A surface that mixes acidic side chains with aromatic rings asks two things of a binder: it must cover the rings, and it must offer hydrogen bonds to any carboxylate it takes out of water. The carrier domain of atrochrysone carboxylic acid synthase from Aspergillus terreus presents such a surface, and the binder here is an antibody Fv. Every structure and binding outcome below is computed, and none is measured.

Target sequence: VDSNSTAARALALVAKEAGMEVTDLQDDAIFANLGVDSLMSLVIAEKFREELGVVVAGSLFLEYPTVGDLKSWLLEYY

Starting antibody: VH: QVQLVQSGAEVKKPGASVKVSCKASGYTFTDHFMHWVRQAPGQGLEWMGYILPKSGLTKYNEKFKGKATMTSDTSASTAYMELSSLRSDDTAVYYCARVPRGLSGFGYWGQGTTVTVSS VL: DIVMTQSPSTLSASVGDRVTITCKASQSVYNRLAWYQQKPGKAPKLLISDASSLQSGVPSRFSGSGSGTEFTLTISSLQPDDFATYFCQQIFVSPFTFGQGTKLEIK

Folding the sequences together gives this model.
């Protein structure tokens, strides 16, 4: 996945908000185990809309609990 | 060319179960969500849920939890939906559907499978 | 669940008329809205994605507009092929609910 893809940019935002490196976001990583809580989920959802034009609900990480699941959703819709 | 081909019509008695199949071709089956939609006779469309074959992730409309079970067979590029404990009000056409990449909407539909439940 | 309410439920119109169908969401779905056409015995056909994006092969007389909670589907000059049932659907948050449908009938 190139550095300009929506999925790559989305993962960079998740890493930034969670205080970790993009390389820590392997497909089998579970967002809850990475410390993504409900407040952080709302902030990330807002940044997805504002910075990437990706429209998601704040329940995003409950709906797509692993990094791989989120990638699949992003590739489907974006 | 993307195609979704569903199994044939079923006539069942109350209390039985049925398993509807949706065979996909023309794309990488594991990369895309497969959605299921029902339409009772003369009525509107209801979203039932989806499966992501790559991970096995499923999401069900609460209305159909305990009624529907969605699975897939990646080696056969086929999604399945099983309906249990059938009742007459489960009589409907059941569709599989997929979003074309990058769109908000189901652009690819199976032809539909009619399930009739009668005593 | 987000409730999608279409109006009118039935619309009678003549060939050549301009018709508008409205879809209201119980909360914002941003632009995550699709419109479908369905003829008896057939699967729905996607007309509009993302509220306003016309699908390939759909005649240009069809257009969609709106965002947030209120959306419209417009047919600028009704043709005989357009008599069908139309559905909106939100694809913002599961369950991805449909409107109840609008049956467009010949007057």
């Amino acid at each position: 996945v190139d550095s300009n893809s929506t999925a790559a940019r989305a993962l960079a935002l998740v890493a930034k908000e969670a205080g970790m490196e993009v390389t820590d976001l392997q497909d089998d990583a579970i967002f809850a185990n990475l410390g993504v809580d409900s407040l952080m989920s709302l902030v990330i959802a807002e940044k997805f809309r504002e910075e990437l034009g990706v429209v998601v609900a704040g329940s995003l990480f409950l709906e797509y609990p692993t990094v791989g699941d989120l990638k699949s959703w992003l590739l489907e819709y974006y | 060319q993307v195609q979704l081909v569903q199994s044939g019509a079923e006539v069942k008695k109350p209390g039985a179960s049925v398993k509807v199949s949706c065979k996909a071709s023309g794309y990488t089956f594991t990369d895309h969500f497969m959605h299921w939609v029902r339409q009772a006779p003369g009525q509107g469309l209801e979203w039932m849920g989806y499966i992501l074959p790559k991970s096995g992730l499923t999401k069900y409309n609460e209305k159909f939890k305990g009624k529907a079970t969605m699975t897939s067979d990646t080696s056969a590029s086929t999604a399945y939906m099983e309906l249990s404990s059938l009742r007459s009000d489960d009589t409907a056409v059941y569709y599989c559907a997929r979003v074309p990449r990058g769109l908000s909407g189901f652009g690819y539909w199976g032809q539909g499978t009619t399930v009739t439940v009668s005593s | 669940d987000i409730v999608m309410t279409q109006s009118p439920s039935t619309l009678s119109a003549s060939v050549g008329d301009r018709v508008t169908i409205t879809c209201k969401a119980s909360q914002s779905v941003y632009n995550r809205l699709a419109w479908y056409q369905q003829k008896p015995g057939k699967a729905p056909k996607l007309l509009i994605s993302d509220a306003s994006s016309l699908q390939s092969g759909v005649p240009s007389r069809f257009s969609g507009s709106g965002s947030g909670t209120e959306f419209t589907l417009t047919i600028s000059s009704l043709q005989p092929d357009d008599f069908a049932t139309y559905f909106c659907q939100q694809i913002f948050v599961s369950p991805f609910t449909f409107g109840q449908g609008t049956k467009l009938e010949i007057k």

Heavy-chain residues carry the prefix H:, light-chain residues L:, and target residues no prefix. Numbering runs sequentially along each chain rather than by an antibody scheme.

In the starting model, H:Phe33 lies against Tyr64, Ser72, Trp73 and Glu76. H:His32 hydrogen-bonds to Glu76, H:Ser55 to Asp69 and L:Ser94 to Glu63. CDR-H3 runs along Leu75 to Tyr77, while L:Phe92 covers Val55 to Ala57. Each trial makes one or more swaps in the template, the best design so far.

Summary for L:Phe96 to Leu, the first trial: a large predicted improvement. Neither side chain at this CDR-L3 position holds a steady contact with the target. Elsewhere, H:Tyr50 now meets Glu63 and hydrogen-bonds to it, and L:Arg32 bonds to the Val55 backbone. The smaller leucine may let its neighbours settle more favorably. This variant becomes the template.

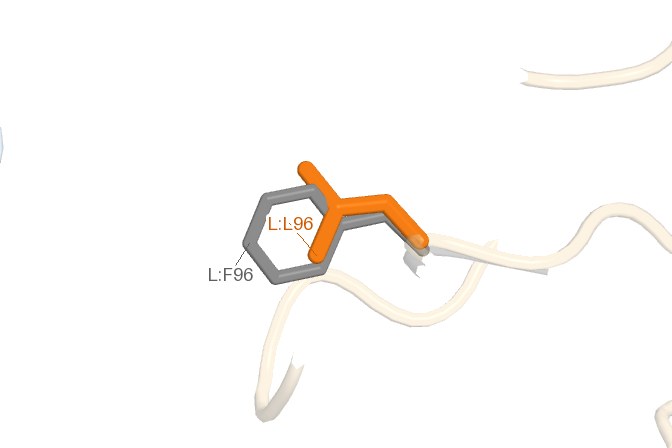
L:Phe96 to Leu, with the old side chain gray and the new one orange; target residues, blue in close-ups, are too distant to appear. These views use one predicted model apiece and draw its polar contacts as dashes; the description keeps to bonds found in a majority of the models.

The variant with H:Phe33 to Gly, H:Gly102 to Val and L:Ile91 to Phe is predicted to bind far more weakly than the template. It cannot be placed reliably on the target. The swaps remove a central ring, add a branched side chain where the backbone bonds to Glu76, and enlarge a neighbour of Tyr77. Any of these could be responsible.

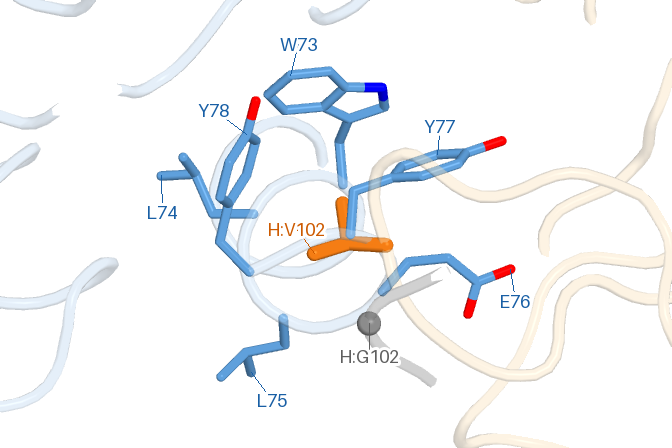
H:Gly102 to Val, laid onto the earlier design's pose beside target residues Trp73 to Tyr78.

Per the model, H:Gly107 to Ala probably impairs recognition severely. Neither residue engages the target steadily, and H:Arg101 even gains contact with Leu75, so the contacts do not explain the loss. CDR-H3 may need the backbone freedom of glycine here.

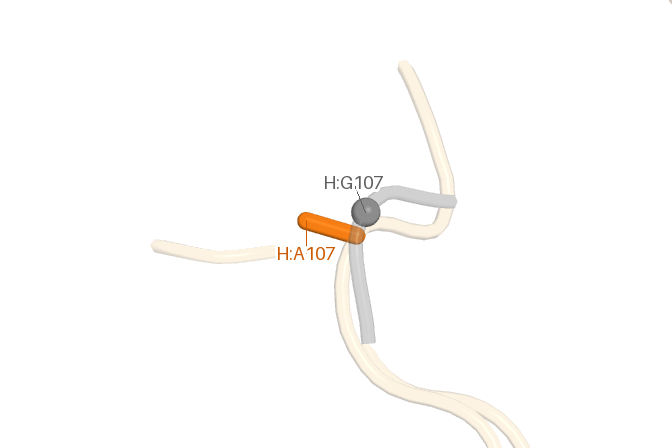
H:Gly107 to Ala, with no target residue near enough to draw.

For predicted binding, H:Tyr50 to His is very harmful. The CDR-H2 tyrosine rests against Glu63 and hydrogen-bonds to it, whereas histidine only grazes Tyr64. L:Ser94 also loses its bond to Glu63, and a new backbone hydrogen bond from H:Phe33 to Glu76 does not compensate. Histidine is probably too short to stand in for the tyrosine hydroxyl.

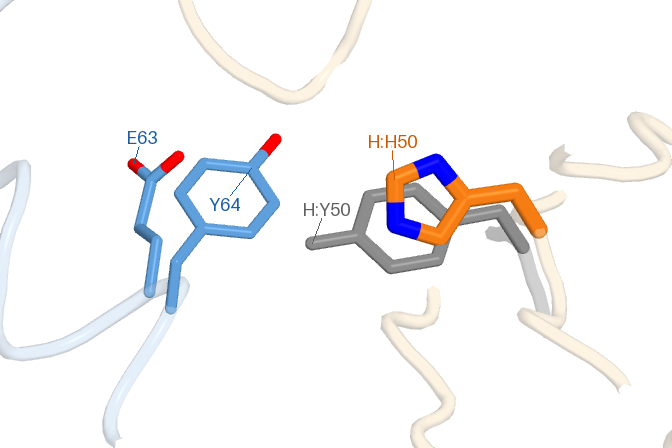
H:Tyr50 to His, with target residues Glu63 and Tyr64.

Summary for H:His32 to Arg: a predicted setback. In CDR-H1, a hydrogen bond to Glu76 becomes a salt bridge. That sounds like a gain, but desolvating the charges and ordering a long side chain may cost more than the pairing returns.

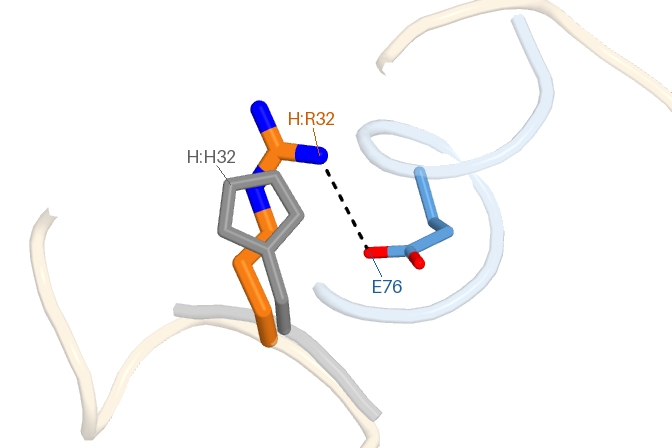
H:His32 to Arg, with target residue Glu76.

With L:Tyr30 to Leu and L:Ser94 to Asp, the antibody is expected to bind much more weakly than the template. Leucine gives up the tyrosine's contacts with Arg49 and Val55, and the pose shifts so that L:Asp94 bonds to Tyr77 instead of Glu63. New contacts form, including a salt bridge from H:Lys59 to Glu63, but H:His32 and H:Tyr50 lose their hydrogen bonds. Repulsion between aspartate and Glu63 is plausible, though this trial cannot separate the swaps.

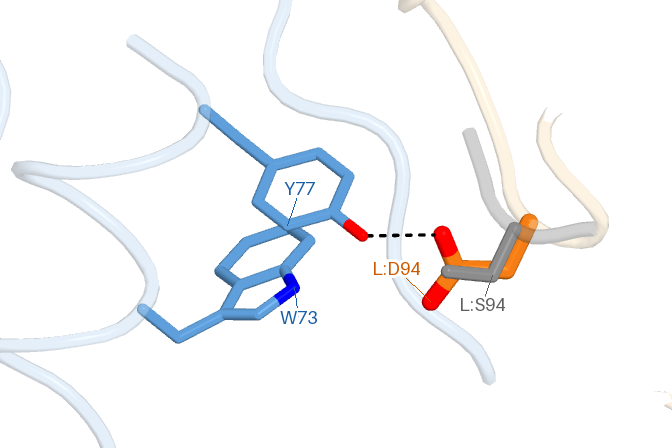
L:Ser94 to Asp, with the old binder laid onto the new pose near target residues Trp73 and Tyr77.

Per the model, combining H:Phe33 to Tyr, H:Tyr50 to Phe and H:Leu103 to Gly probably damages recognition badly. No dependable pose emerges. Judging from the template, the swaps add a hydroxyl to a closely surrounded ring, remove the one that serves Glu63, and delete a side chain that skims Glu76 and Tyr77.

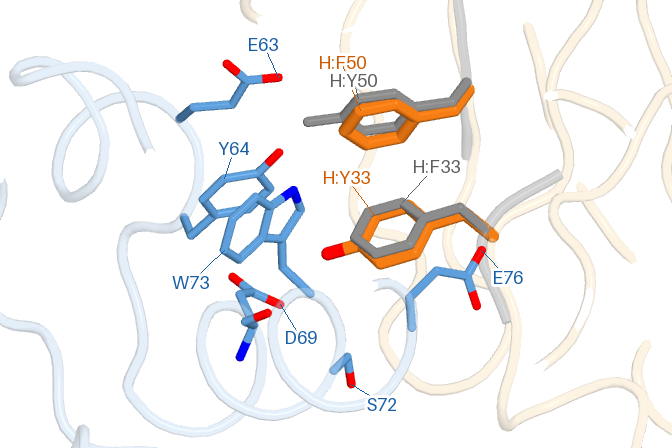
H:Phe33 to Tyr and H:Tyr50 to Phe, laid onto the earlier pose among Glu63, Tyr64, Ser72, Trp73 and Glu76.

For modelled binding, H:Val99 to His is harmful. This CDR-H3 position still touches Glu76 and Tyr77 and adds a hydrogen bond to Tyr77, while L:Arg32 loses its bond to the Val55 backbone. A compact nonpolar side chain seems to suit the space better than a polar ring.

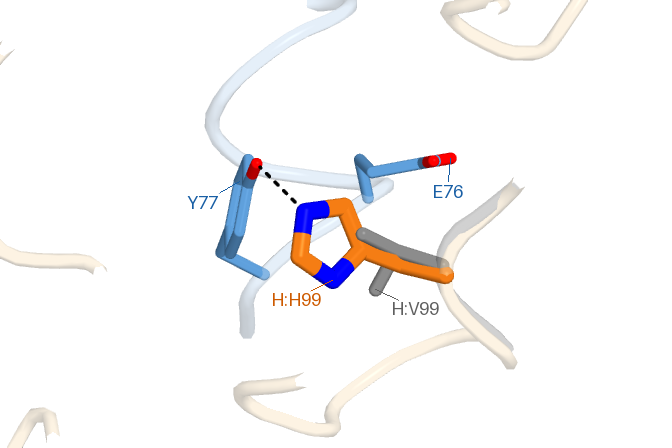
H:Val99 to His, with target residues Glu76 and Tyr77.

Summary for H:Leu103 to Ser with H:Ser104 to His: a predicted improvement. The residue at H:103 stays marginal, but H:His104 lies against Tyr77, where serine has no lasting contact. H:Phe33 gains a backbone hydrogen bond to Glu76, L:Arg32 trades its Val55 bond for one to Tyr78, and H:Val99 leaves Glu76. The new ring contact is a likely contributor, although the swaps arrive together. Both enter the template.

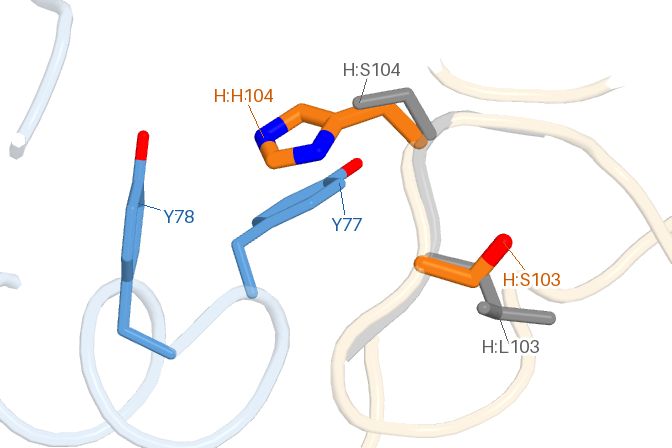
H:Leu103 to Ser and H:Ser104 to His, with target residues Tyr77 and Tyr78.

The variant carrying H:Val99 to Phe, H:Pro100 to Arg and L:Arg32 to Trp is expected to bind far more weakly than the template. Phenylalanine touches Glu76 and Tyr77, while the new arginine finds no steady partner. Tryptophan leans on Tyr77 and Tyr78 but gives up the Val55 contact and the Tyr78 hydrogen bond. H:Tyr50 also loses Glu63, and H:Phe33 its bond to Glu76, suggesting that the added bulk disturbs the wider interface.

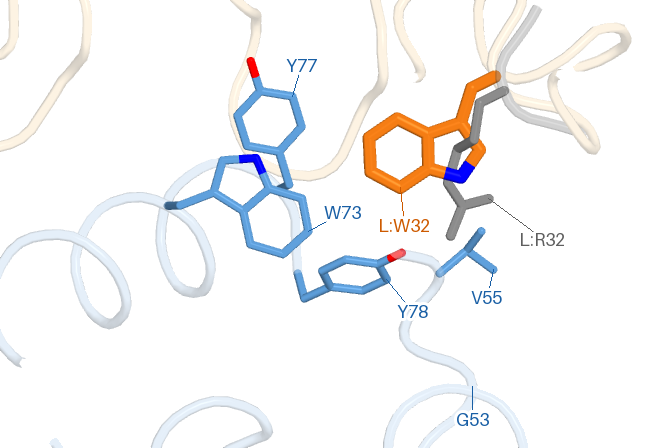
L:Arg32 to Trp, with target residues Val55, Trp73, Tyr77 and Tyr78.

Per the model, H:Phe33 to Tyr, H:Ser55 to Arg and H:Ser103 to Gly together probably impair recognition greatly. The complex is too uncertain for new contacts to be read. Arginine may be too long to reproduce the serine's bond to Asp69. Tyrosine at H:33 again accompanies an unreliable pose, which is suggestive but does not isolate it.

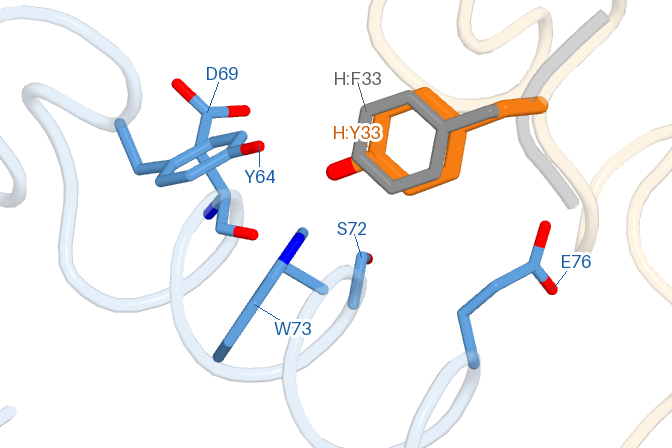
H:Phe33 to Tyr, laid onto the earlier pose among Tyr64, Asp69, Ser72, Trp73 and Glu76.

For predicted binding, H:Leu57 to His makes little difference. The CDR-H2 leucine covers Tyr64, Pro65 and Asp69; histidine keeps Asp69 and hydrogen-bonds to the Glu63 backbone. The polar gain appears to balance the lost packing, and the template keeps leucine.

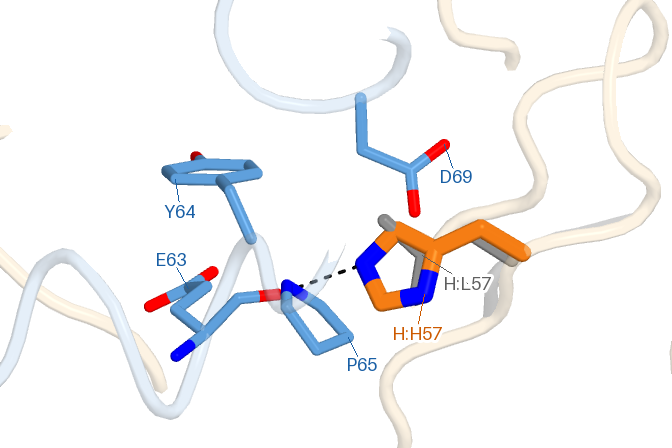
H:Leu57 to His, with target residues Glu63, Tyr64, Pro65 and Asp69.

Summary for L:Ser94 to Leu: a large predicted setback. Leucine presses against Glu63, and a backbone hydrogen bond replaces the serine's. H:Tyr50 moves from the Glu63 side chain to its backbone and to Tyr64, while H:Lys59 bonds to the Leu62 backbone. The likely cost is a carboxylate left beside hydrocarbon without its hydroxyl partners.

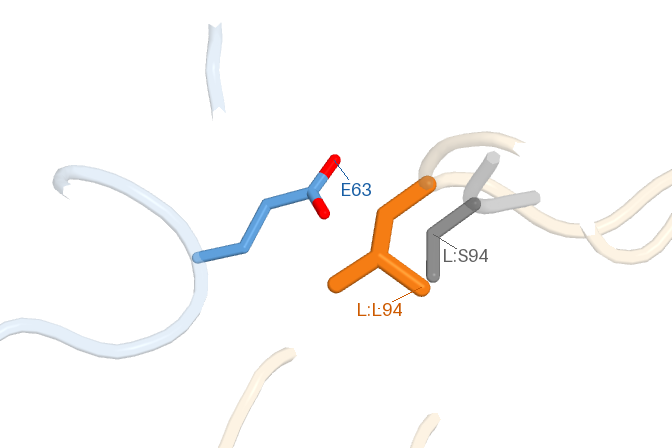
L:Ser94 to Leu, with target residue Glu63.

Pairing L:Arg32 to Phe with L:Val93 to Ile is expected to give much weaker binding than the template. The old residues reach Val55, Tyr78 and Ala57 between them; in the variant the pose shifts and neither new residue holds the target. Phenylalanine cannot supply the hydrogen bond to Tyr78, which may matter, though isoleucine could share the blame.

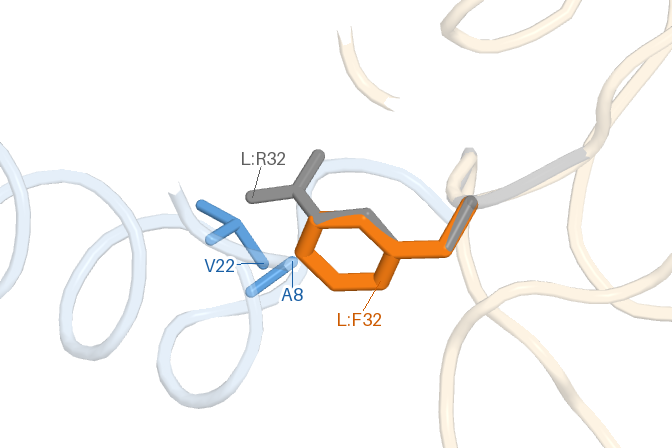
L:Arg32 to Phe, with the old binder laid onto the new pose near target residues Ala8 and Val22.

Per the model, H:His104 to Leu probably impairs recognition. Both side chains lie against Tyr77, so the contacts alone do not explain it. A flat, polar ring may fit the tyrosine better than a branched aliphatic group does.

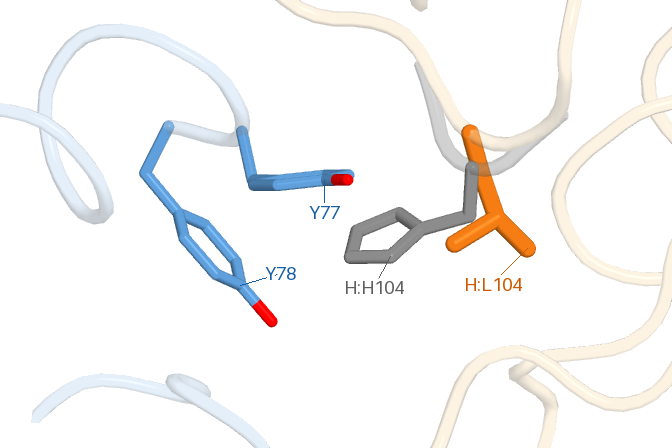
H:His104 to Leu, with target residues Tyr77 and Tyr78.

For computed binding, H:Phe33 to Trp is harmful. Tryptophan keeps Tyr64, Trp73 and Glu76 but loses Ser72, and H:Leu57 comes away from Tyr64. The larger ring probably sits less neatly in a space that phenylalanine already fills.

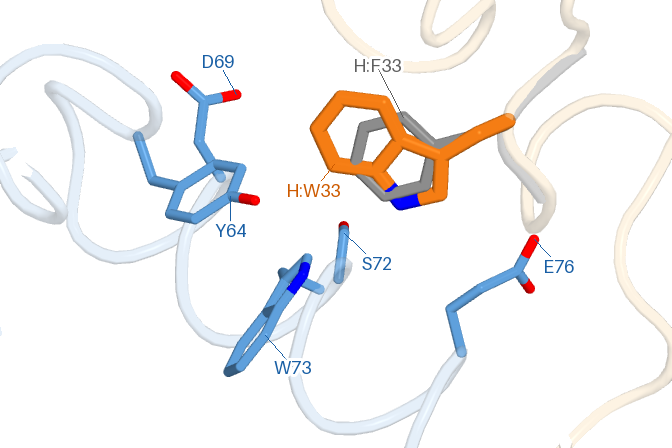
H:Phe33 to Trp, with target residues Tyr64, Asp69, Ser72, Trp73 and Glu76.

Summary for L:Tyr30 to Ala with L:Ser94 to Arg: a large predicted setback. The variant finds no convincing placement. Alanine removes the ring that meets Arg49 and Val55, and arginine, despite a charge that complements Glu63, may not fit where serine does.

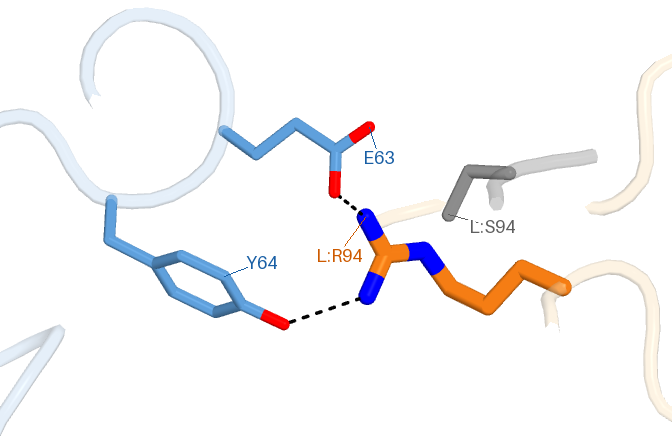
L:Ser94 to Arg, with target residues Glu63 and Tyr64.

The variant with H:Pro100 to Arg, L:Arg32 to Lys and L:Ile91 to Leu is predicted to bind more strongly than the template. Lysine preserves the Val55 contact and the Tyr78 hydrogen bond, while H:100 and L:91 still only brush Glu76 and Tyr77, respectively. The gains lie elsewhere: H:Lys59 meets Glu63 and H:Val99 regains Glu76. This suggests a subtle resettling that cannot be credited to any one swap. All three are kept.

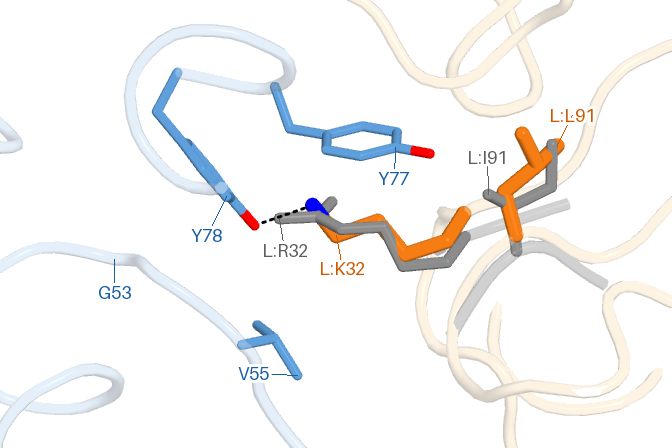
L:Arg32 to Lys and L:Ile91 to Leu, with target residues Gly53, Val55, Tyr77 and Tyr78.

That variant is the best design overall and is predicted to bind far better than the start, with a confidently modelled interface. It carries H:Pro100 to Arg, H:Leu103 to Ser, H:Ser104 to His, L:Arg32 to Lys, L:Ile91 to Leu and L:Phe96 to Leu.

Final antibody: VH: QVQLVQSGAEVKKPGASVKVSCKASGYTFTDHFMHWVRQAPGQGLEWMGYILPKSGLTKYNEKFKGKATMTSDTSASTAYMELSSLRSDDTAVYYCARVRRGSHGFGYWGQGTTVTVSS VL: DIVMTQSPSTLSASVGDRVTITCKASQSVYNKLAWYQQKPGKAPKLLISDASSLQSGVPSRFSGSGSGTEFTLTISSLQPDDFATYFCQQLFVSPLTFGQGTKLEIK

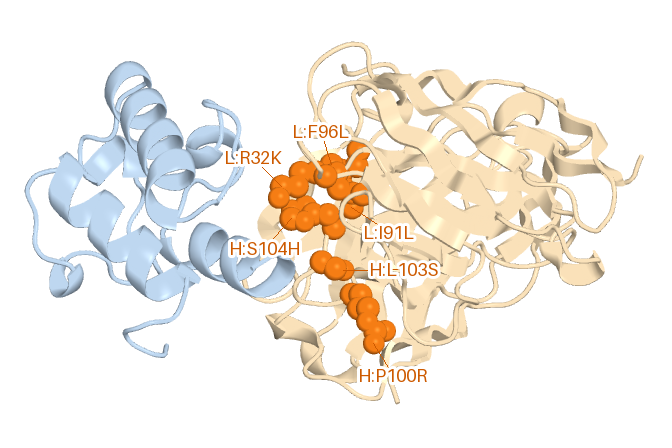
The final complex, with the target pale blue, the binder pale orange and the side chains that differ from the start as orange spheres.

Against this target, the predictions favor phenylalanine at H:33, spanning Tyr64, Ser72, Trp73 and Glu76, with well-placed hydrogen bond donors around it. Glu63 is best served by the hydroxyls of H:Tyr50 and L:Ser94, and Glu76 by H:His32 and the backbone of H:Gly102, while H:Ser55 partners Asp69. Tyr77 suits a compact valine at H:99 and a histidine at H:104. Near Val55, the favored designs keep the rings of L:Tyr30 and L:Phe92, with a flexible donor, lysine or arginine, at L:32 to reach Tyr78. Behind the contact surface, they prefer leucine at L:96 and glycine at H:107, whereas H:57 accepts either leucine or histidine at the interface itself.

The predictions disfavor enlarging H:Phe33 or H:Val99 and taking away either hydroxyl at Glu63. Aromatic residues at L:32 and loss of the L:Tyr30 ring also fare poorly, though they are seen only alongside other swaps. An added salt bridge or hydrogen bond is not enough in itself, and the favored designs are those that add contact while keeping Glu63 and Glu76 paired with their partners.